Engineer: The target is the alpha subunit of macrovipecetin, a snaclec, or C-type lectin-like protein from snake venom. The binder is an antibody Fv.

Target sequence: DCPSDWSSHEEHCYKVFRLFKTWEEAEKFCTQQVNGWHLASIESVEEANFLAELVPKTLIKSKYHVWIGLRDQSERQQCSSHWTDGSAVSYEKVVRFTKCFGLNKDKGYLEWVTLPCEDKNPFICKSWVPH

Starting Fv: VH: EVQLVQSGPEVKKPGASIKVSCRASGYSFKYYAITWVRQAPGQGLEWMGWILPVIDFTNSAQKFQGRVTMTTDTSTSTAYMEVRSLRSDDTAVYYCARQNLFPFFPDNRIYWGQGTLVTVSS VL: DIVMTQSPLSLPVTLGQPASISCRSSRGILNSIGFTSLNWFQQRPGQSPRRLIHNISNRVSGVPDRFSGSGSRTDFTLKISRVEAEDVGVYYCMQDLESPYTFGQGTKVEIK

Co-folded model of the target and the binder:
């Protein structure tokens, strides 16, 4: 079962944190949790829309976008982006990261948006359900 | 497997209303948008809008706002689309479709209902 | 509204030969995460539409590789490398960047 005050969906646990961190700080925060937690990957439409339901319950009337576990490289478009928990939409070698992705507050968290990675935003951590 | 089954064809007079149903099965209904598209006889496709059941949110073309209402009933996994104050130029086949709103995901297949012919004639 | 303009509107083709359909959007349709909101649909006679391609060139699962998409910014092309009898129908480009989502007028593909 998921830890107390975490939300369950399928075989994963999720928590929205009302903390304001850069993307990298948020990822480090998630990974410092036991059980290999990361900024949330989103692997299906169903999961994406579950998160769009979840976020407003924690971030009532928030004016901030919400970090997810995706960032992109700036150089050539050799490959797109990777989820930090090892889940892949498409994955490739890394050069440098110049933009990061969040859930778009202005679209009800139903769409993603690219943001400067140094912006401070709330974020979502995701892990597998412990045994 | 994903299936969308629509209500049968109807003939209506101008000024009446029509409510087309779209019963979904084979997937978790509340987490996927239902899109409505119509096609007048011999014409192209026209997007009307979509509704996402999990947050009861709609996005519809401005030309239909005021006359078209989209709703869902999650207990029966059914979406509804109602057109009020029908005119002859509302004669069309009306389709529902389960649509992926996110461009990233590799499974971007759209599943369509069979279509519902609505004929508006005086 | 974003206007999608197709050419040609009627395309008679010989079996086994290539076919090409153009689509132009009235403005750029790049979304906020770097994807181009350009889709291609096929509607066979008497059937519901089906999506063939999204994001300019990404084939939907189950679509034969004789279908390919290309383009950038506002100019897009759907190609069928070797037309088969089952490819008869009407093809639409569509943008889903902004409401209202809009389709092109359609291109009717027929066998000569």
């Amino acid at each position: 079962d998921c830890p107390s005050d975490w939300s369950s969906h399928e075989e994963h646990c999720y928590k929205v944190f009302r903390l304001f961190k850069t993307w990298e700080e948020a990822e480090k925060f998630c990974t410092q949790q036991v059980n290999g937690w990361h900024l949330a990957s989103i692997e299906s439409v169903e999961e994406a829309n579950f998160l769009a339901e979840l976020v407003p319950k924690t971030l009532i009337k928030s004016k901030y976008h919400v970090w997810i576990g995706l960032r992109d490289q700036s150089e050539r478009q050799q490959c797109s982006s990777h989820w930090t928990d090892g889940s892949a939409v498409s994955y490739e070698k890394v050069v440098r990261f110049t933009k990061c992705f969040g859930l778009n507050k202005d679209k009800g968290y139903l769409e993603w948006v690219t943001l400067p990675c140094e912006d401070k935003n709330p974020f979502i951590c995701k892990s597998w359900v412990p045994h | 497997e994903v299936q969308l089954v629509q209500s049968g064809p109807e003939v209506k007079k101008p000024g009446a209303s029509i409510k087309v149903s779209c019963r979904a099965s084979g997937y978790s209904f509340k987490y996927y948008a239902i899109t409505w598209v119509r096609q007048a006889p011999g014409q192209g496709l026209e997007w009307m809008g979509w509704i996402l059941p999990v947050i009861d949110f709609t996005n519809s073309a401005q030309k239909f706002q005021g006359r078209v209402t989209m709703t869902t009933d999650t207990s029966t996994s059914t979406a509804y689309m109602e057109v009020r104050s029908l005119r002859s130029d509302d004669t069309a086949v009306y389709y529902c479709a389960r649509q992926n709103l996110f461009p990233f995901f590799p499974d971007n297949r759209i599943y369509w209902g069979q279509g519902t012919l609505v004929t508006v004639s005086s | 509204d974003i206007v999608m303009t197709q050419s040609p509107l009627s395309l008679p083709v010989t079996l086994g030969q290539p076919a090409s359909i153009s689509c132009r959007s009235s403005r750029g349709i790049l979304n906020s995460i770097g994807f181009t909101s350009l889709n291609w649909f096929q509607q066979r006679p008497g059937q519901s539409p089906r999506r063939l391609i999204h994001n300019i060139s990404n084939r939907v699962s189950g679509v034969p590789d004789r279908f390919s998409g290309s383009g950038s910014r506002t100019d897009f092309t759907l190609k069928i490398s070797r037309v088969e009898a089952e490819d008869v129908g009407v093809y639409y480009c569509m943008q889903d960047l902004e409401s209202p989502y809009t389709f092109g007028q359609g291109t009717k593909v027929e066998i000569k």

Where is the site?

Analyst: It spans a helical stretch from V45 to E53, the loop just before it, and a loop and strand from K107 to T114, along with H9, K99 and F101. Binder residues are always marked heavy or light, and unmarked ones belong to the target. Numbering is sequential along each chain. All structures and rankings here come from computational prediction, not from measurement. Each candidate is compared with its parent, the best design so far.

Engineer: What does heavy S28K/N100F do?

Analyst: In the parent, heavy S28 hydrogen-bonds to E46 and heavy N100, in CDR-H3, rests against V45. The candidate ranks far lower and has no reliable pose. A phenyl ring may be too large beside V45, though either replacement could be responsible.

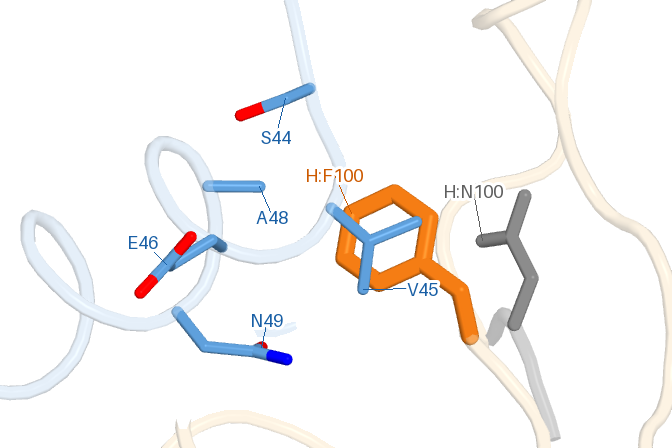
Heavy N100F overlaid on the parent's pose near V45 and E46, with the old side chain gray, the new one orange and target residues blue. These views use one predicted model apiece and draw its polar contacts as dashes; the description keeps to bonds found in a majority of the models.

Engineer: And heavy F57K/F104Y?

Analyst: Heavy F57 in CDR-H2 touches L110, and heavy F104 in CDR-H3 touches L70 and W112. Predicted binding is stronger, so this becomes the parent. Heavy K57 still meets L110, while heavy Y104 lies against W112 and hydrogen-bonds to its backbone. The bond from heavy S28 to E46 is lost. Adding a hydroxyl while keeping the ring plausibly helps, but the two replacements arrive together.

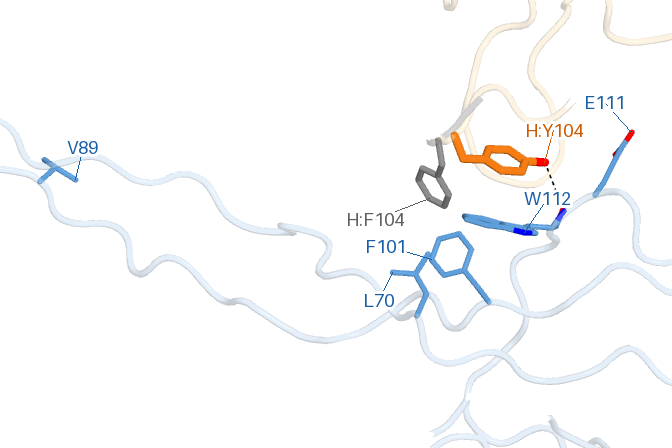
Heavy F104Y with L70, F101, E111 and W112.

Engineer: How about heavy W50I/V54Y?

Analyst: Both sit in CDR-H2, where heavy W50 grazes L110 and heavy V54 contacts E53. This ranks far lower, and the Fv cannot be placed with confidence. Removing tryptophan may undermine the loop, or tyrosine may crowd the target's helix.

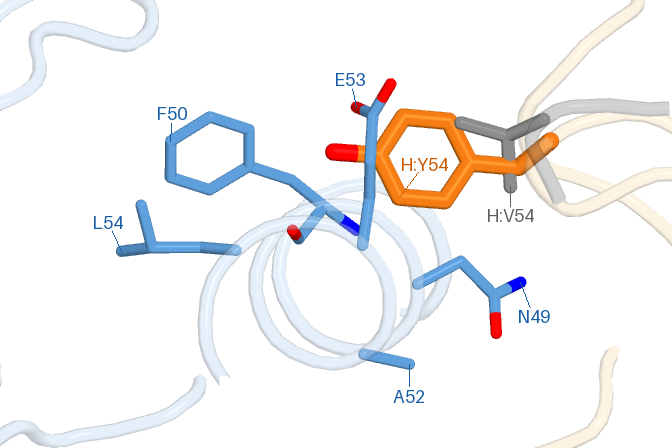
Heavy V54Y overlaid on the parent's pose near N49, F50 and E53.

Engineer: What about heavy I55W with light S32T?

Analyst: Heavy I55 lies against E53 and L110. Light S32, in CDR-L1, hydrogen-bonds with T114 and the W112 backbone. Predicted binding is much weaker, with no dependable pose to inspect. Both replacements add bulk, so crowding at either spot is possible.

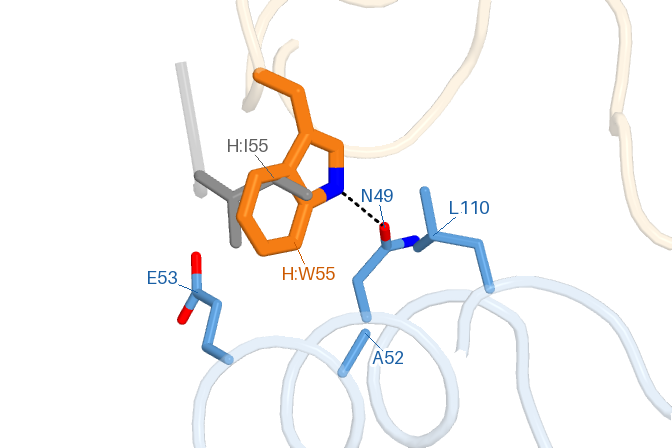
Heavy I55W with N49, A52, E53 and L110.

Engineer: And heavy F102Q with light I33F?

Analyst: Heavy F102 in CDR-H3 contacts V45, A48, N49 and L110, and light I33 contacts F101 and W112 through T114. The pair ranks far higher and is carried forward. Heavy Q102 keeps A48 and hydrogen-bonds to N49 and the L110 backbone, while light F33 sits against L70, F101 and W112. Nearby contacts shift, and a salt bridge from heavy K30 to E53 disappears. An amide may satisfy polar groups that the old ring merely covered, and the new light-chain ring may suit its hydrophobic neighbors. Their shares of the gain cannot be separated.

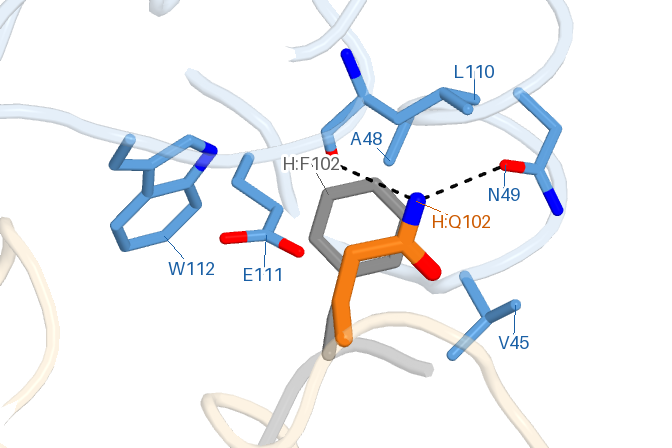
Heavy F102Q with V45, A48, N49 and L110.

Engineer: What happens with light S37Y?

Analyst: Light S37 in CDR-L1 makes no consistent contact with the target. The candidate ranks higher and becomes the parent. Light Y37 hydrogen-bonds to E111, probably because tyrosine carries its hydroxyl across a gap that serine cannot span. Light S32 and light F33 also gain contacts with T114, although a few others nearby are lost.

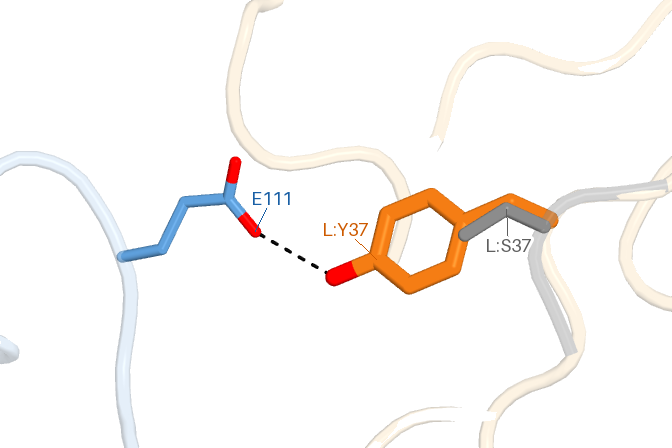
Light S37Y with E111.

Engineer: And heavy L101K?

Analyst: Heavy L101 in CDR-H3 only brushes L110 and E111. With lysine, predicted binding is far weaker and no trustworthy pose emerges. Such light contacts do not explain the drop; perhaps leucine helps shape the loop.

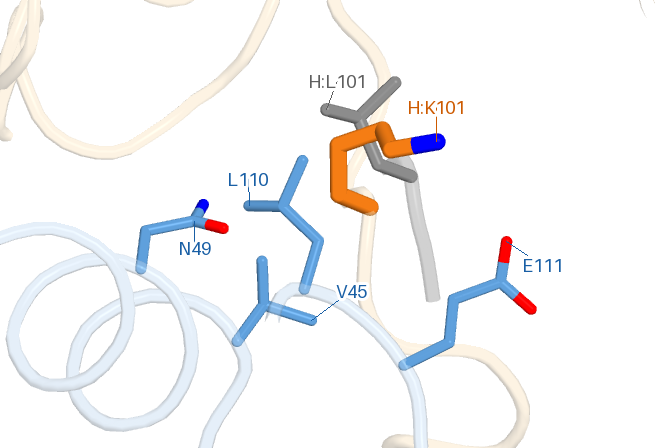
Heavy L101K overlaid on the parent's pose near L110 and E111.

Engineer: How does heavy S28A/Y31Q fare?

Analyst: In CDR-H1, heavy S28 now just grazes E46. Heavy Y31 lies against H9, E46 and F50, and its backbone hydrogen-bonds to N49. This candidate ranks lower. Heavy A28 still grazes E46, and heavy Q31 keeps E46 and the backbone bond but loses H9 and F50. The missing aromatic packing is the likely cost.

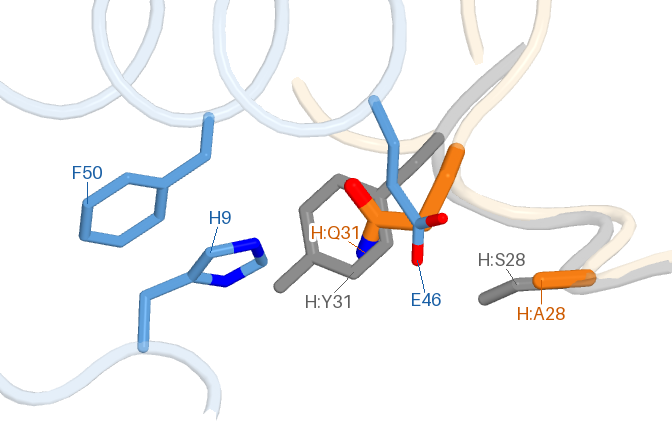
Heavy S28A/Y31Q with H9, E46 and F50.

Engineer: What about heavy Y104M?

Analyst: Heavy Y104 rests on W112 and bonds to its backbone. Methionine ranks far lower. It still touches W112, but the hydrogen bond is gone, as are some light-chain bonds to T114 and K107. This single replacement suggests that hydrophobic contact alone cannot stand in for a rigid ring bearing a hydroxyl.

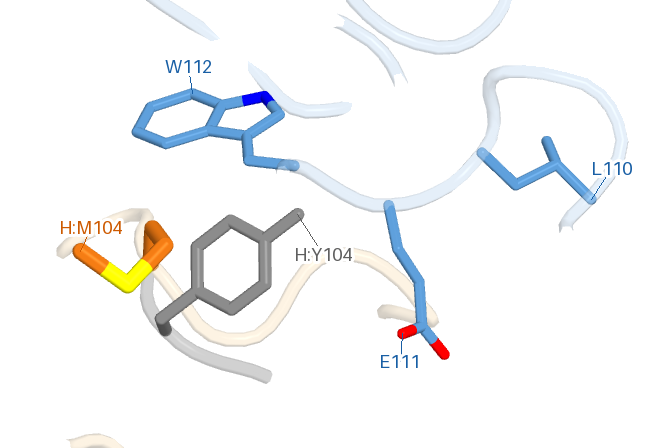
Heavy Y104M with L110, E111 and W112.

Engineer: And heavy Y104R with light S32Y?

Analyst: Heavy Y104 holds W112 as before, and light S32 hydrogen-bonds with K99 and T114. Predicted binding is much weaker. Heavy R104 touches W112 and light Y32 touches T114, but neither keeps its hydrogen bonds, and light Y37 loses its bond to E111. The new side chains seem to preserve contact while spoiling the polar geometry.

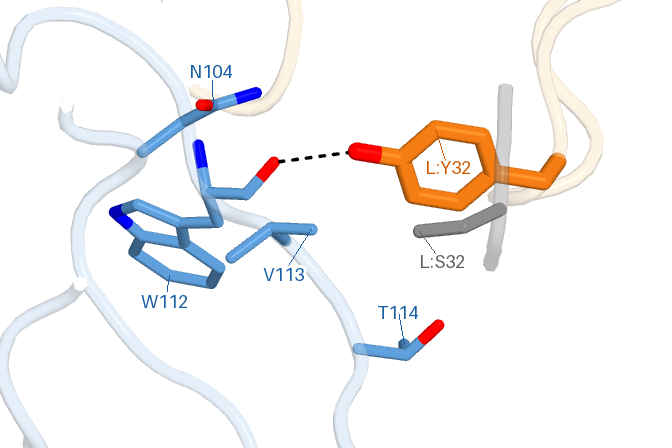
Light S32Y with N104, W112, V113 and T114.

Engineer: What comes of heavy Y31K with light L97I?

Analyst: Heavy Y31 covers H9, E46 and F50, while light L97 in CDR-L3 bonds to K107 through its own backbone. The candidate ranks far lower, and its placement is uncertain. Losing the ring may matter again, though isoleucine's branching could also disturb the light-chain loop.

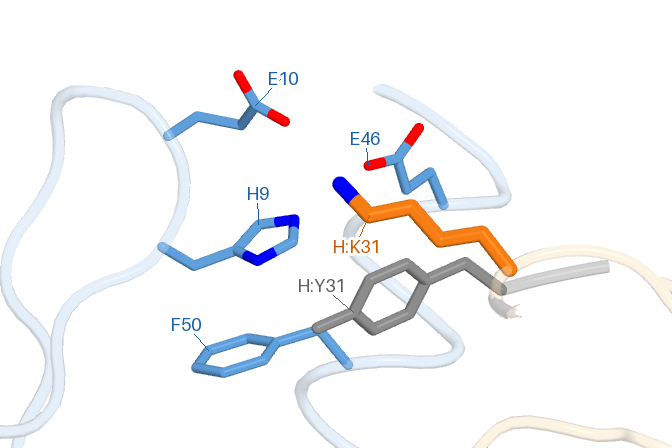
Heavy Y31K overlaid on the parent's pose near H9, E10, E46 and F50.

Engineer: And heavy V54K?

Analyst: Heavy V54 sits against N49 and E53. Predicted binding is far weaker, without a reliable pose. Lysine might be expected to pair with E53, but both candidates with a larger residue here fall, which suggests room for only a compact side chain.

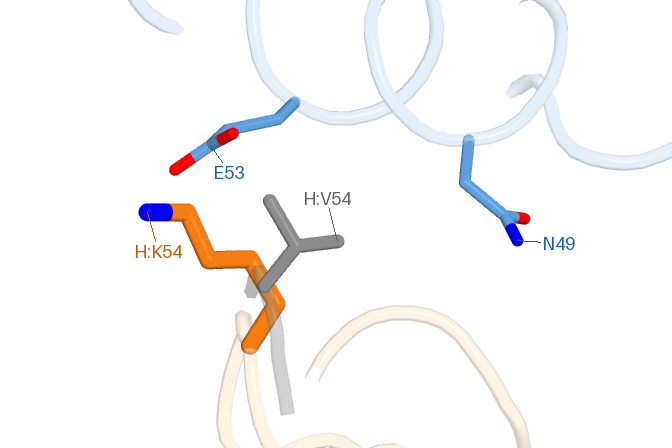
Heavy V54K with N49 and E53.

Engineer: What does heavy Y31N/Y104R give?

Analyst: One tyrosine meets H9, E46 and F50, and the other meets W112. Replacing both ranks far lower and leaves the pose unresolved. That fits the earlier losses at these positions, without showing which matters more.

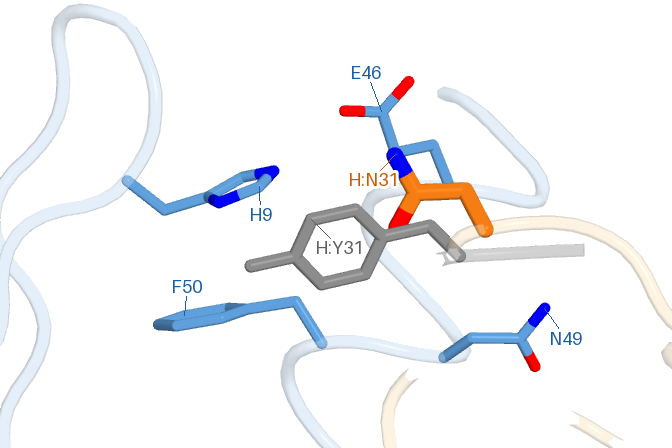
Heavy Y31N overlaid on the parent's pose near H9, E46, N49 and F50.

Engineer: How about heavy Y31M/F105T?

Analyst: Heavy Y31 has those same partners, and heavy F105 in CDR-H3 nestles among I42 through V45, A48 and W112. The ranking is far lower. The Fv adopts a different pose, with heavy M31 now against I42 through V45 and heavy T105 hydrogen-bonded to E43. Removing both rings probably takes away packing that sets the parent's orientation.

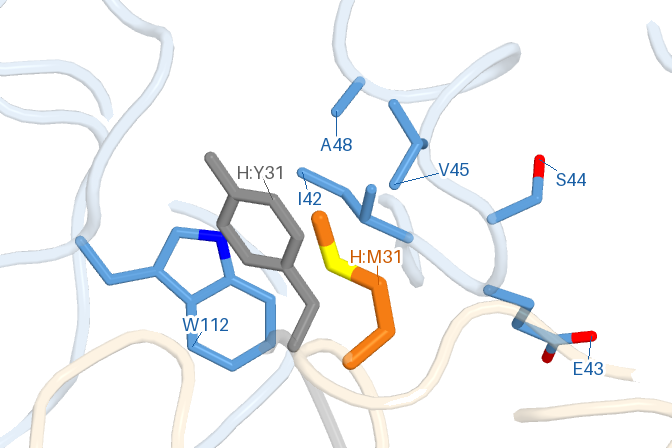
Heavy Y31M with I42 through V45, A48 and W112, the parent overlaid on the candidate's pose.

Engineer: And heavy S28T with light S32D?

Analyst: Heavy S28 skims E46, and light S32 bonds with K99 and T114. Predicted binding is essentially unchanged, so the parent stays. Heavy T28 remains peripheral, and light D32 still bonds with both partners. Elsewhere, heavy Y32 gains a bond to E46 and light L97 loses its bond to K107. Aspartate appears short and polar enough to do serine's job.

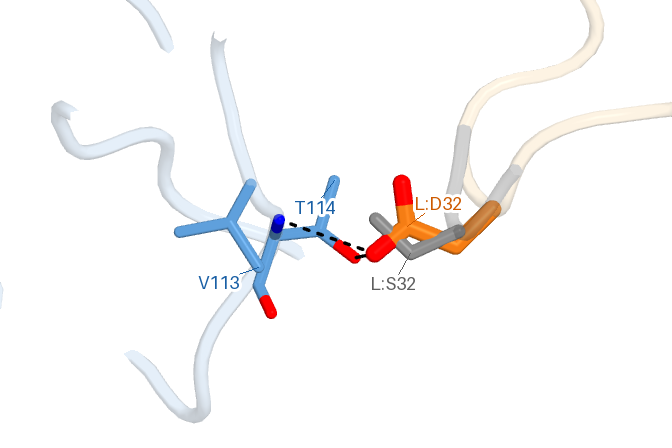
Light S32D with V113 and T114.

Engineer: What about heavy N100L/L101F?

Analyst: Heavy N100 contacts V45, and heavy L101 brushes L110 and E111. This ranks far lower. Heavy F101 packs against L110, but heavy L100 scarcely reaches V45, and hydrogen bonds to W112, T114 and K107 are lost elsewhere. The bulkier pair may shift CDR-H3 and the neighboring light chain out of register.

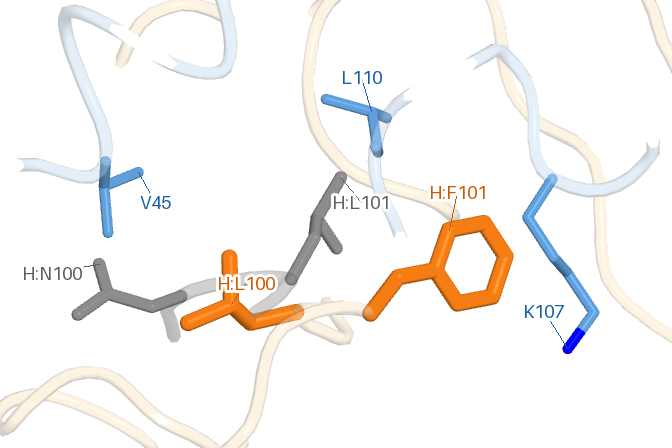
Heavy N100L/L101F with V45, K107 and L110.

Engineer: And heavy Q102D with light L97W?

Analyst: Heavy Q102 bonds to N49 and the L110 backbone, and light L97 to K107. Predicted binding is much weaker, and no convincing pose appears. Aspartate is shorter than glutamine and lacks its hydrogen-bond donor, while tryptophan adds bulk; either could account for the result.

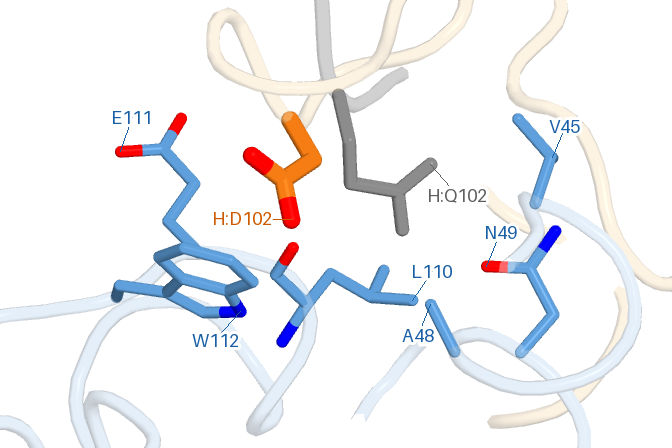
Heavy Q102D with A48, N49, L110 and E111.

Engineer: Which design is best overall?

Analyst: The one carrying heavy F57K/F102Q/F104Y and light I33F/S37Y. It ranks far higher than the start, and its interface is confidently predicted.

Its sequence: VH: EVQLVQSGPEVKKPGASIKVSCRASGYSFKYYAITWVRQAPGQGLEWMGWILPVIDKTNSAQKFQGRVTMTTDTSTSTAYMEVRSLRSDDTAVYYCARQNLQPYFPDNRIYWGQGTLVTVSS VL: DIVMTQSPLSLPVTLGQPASISCRSSRGILNSFGFTYLNWFQQRPGQSPRRLIHNISNRVSGVPDRFSGSGSRTDFTLKISRVEAEDVGVYYCMQDLESPYTFGQGTKVEIK

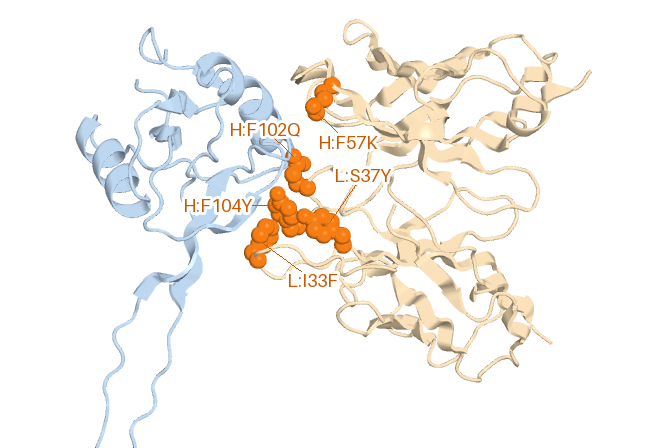
The whole final complex, with the target pale blue, the binder pale orange and side chains that differ from the start as orange spheres.

Engineer: So what does this target want from a binder?

Analyst: The predictions favor aromatic packing combined with well-placed hydrogen bonds. The rings are heavy Y31 against H9 and F50, heavy F105 between the I42 loop and W112, and light F33 against F101 and W112. The bonds come from an amide at heavy 102 to N49 and the L110 backbone, tyrosine at heavy 104 to the W112 backbone, tyrosine at light 37 to E111, and serine or aspartate at light 32 to T114. Single replacements support heavy Y104 and light Y37, while the others rest on paired changes.

The predictions also favor keeping heavy V54 compact and leaving heavy N100 and heavy L101 as they are. They disfavor removing the interface rings, adding bulk at the expense of hydrogen bonds, and placing lysine at heavy 54 or heavy 101, even though a target glutamate lies close to each.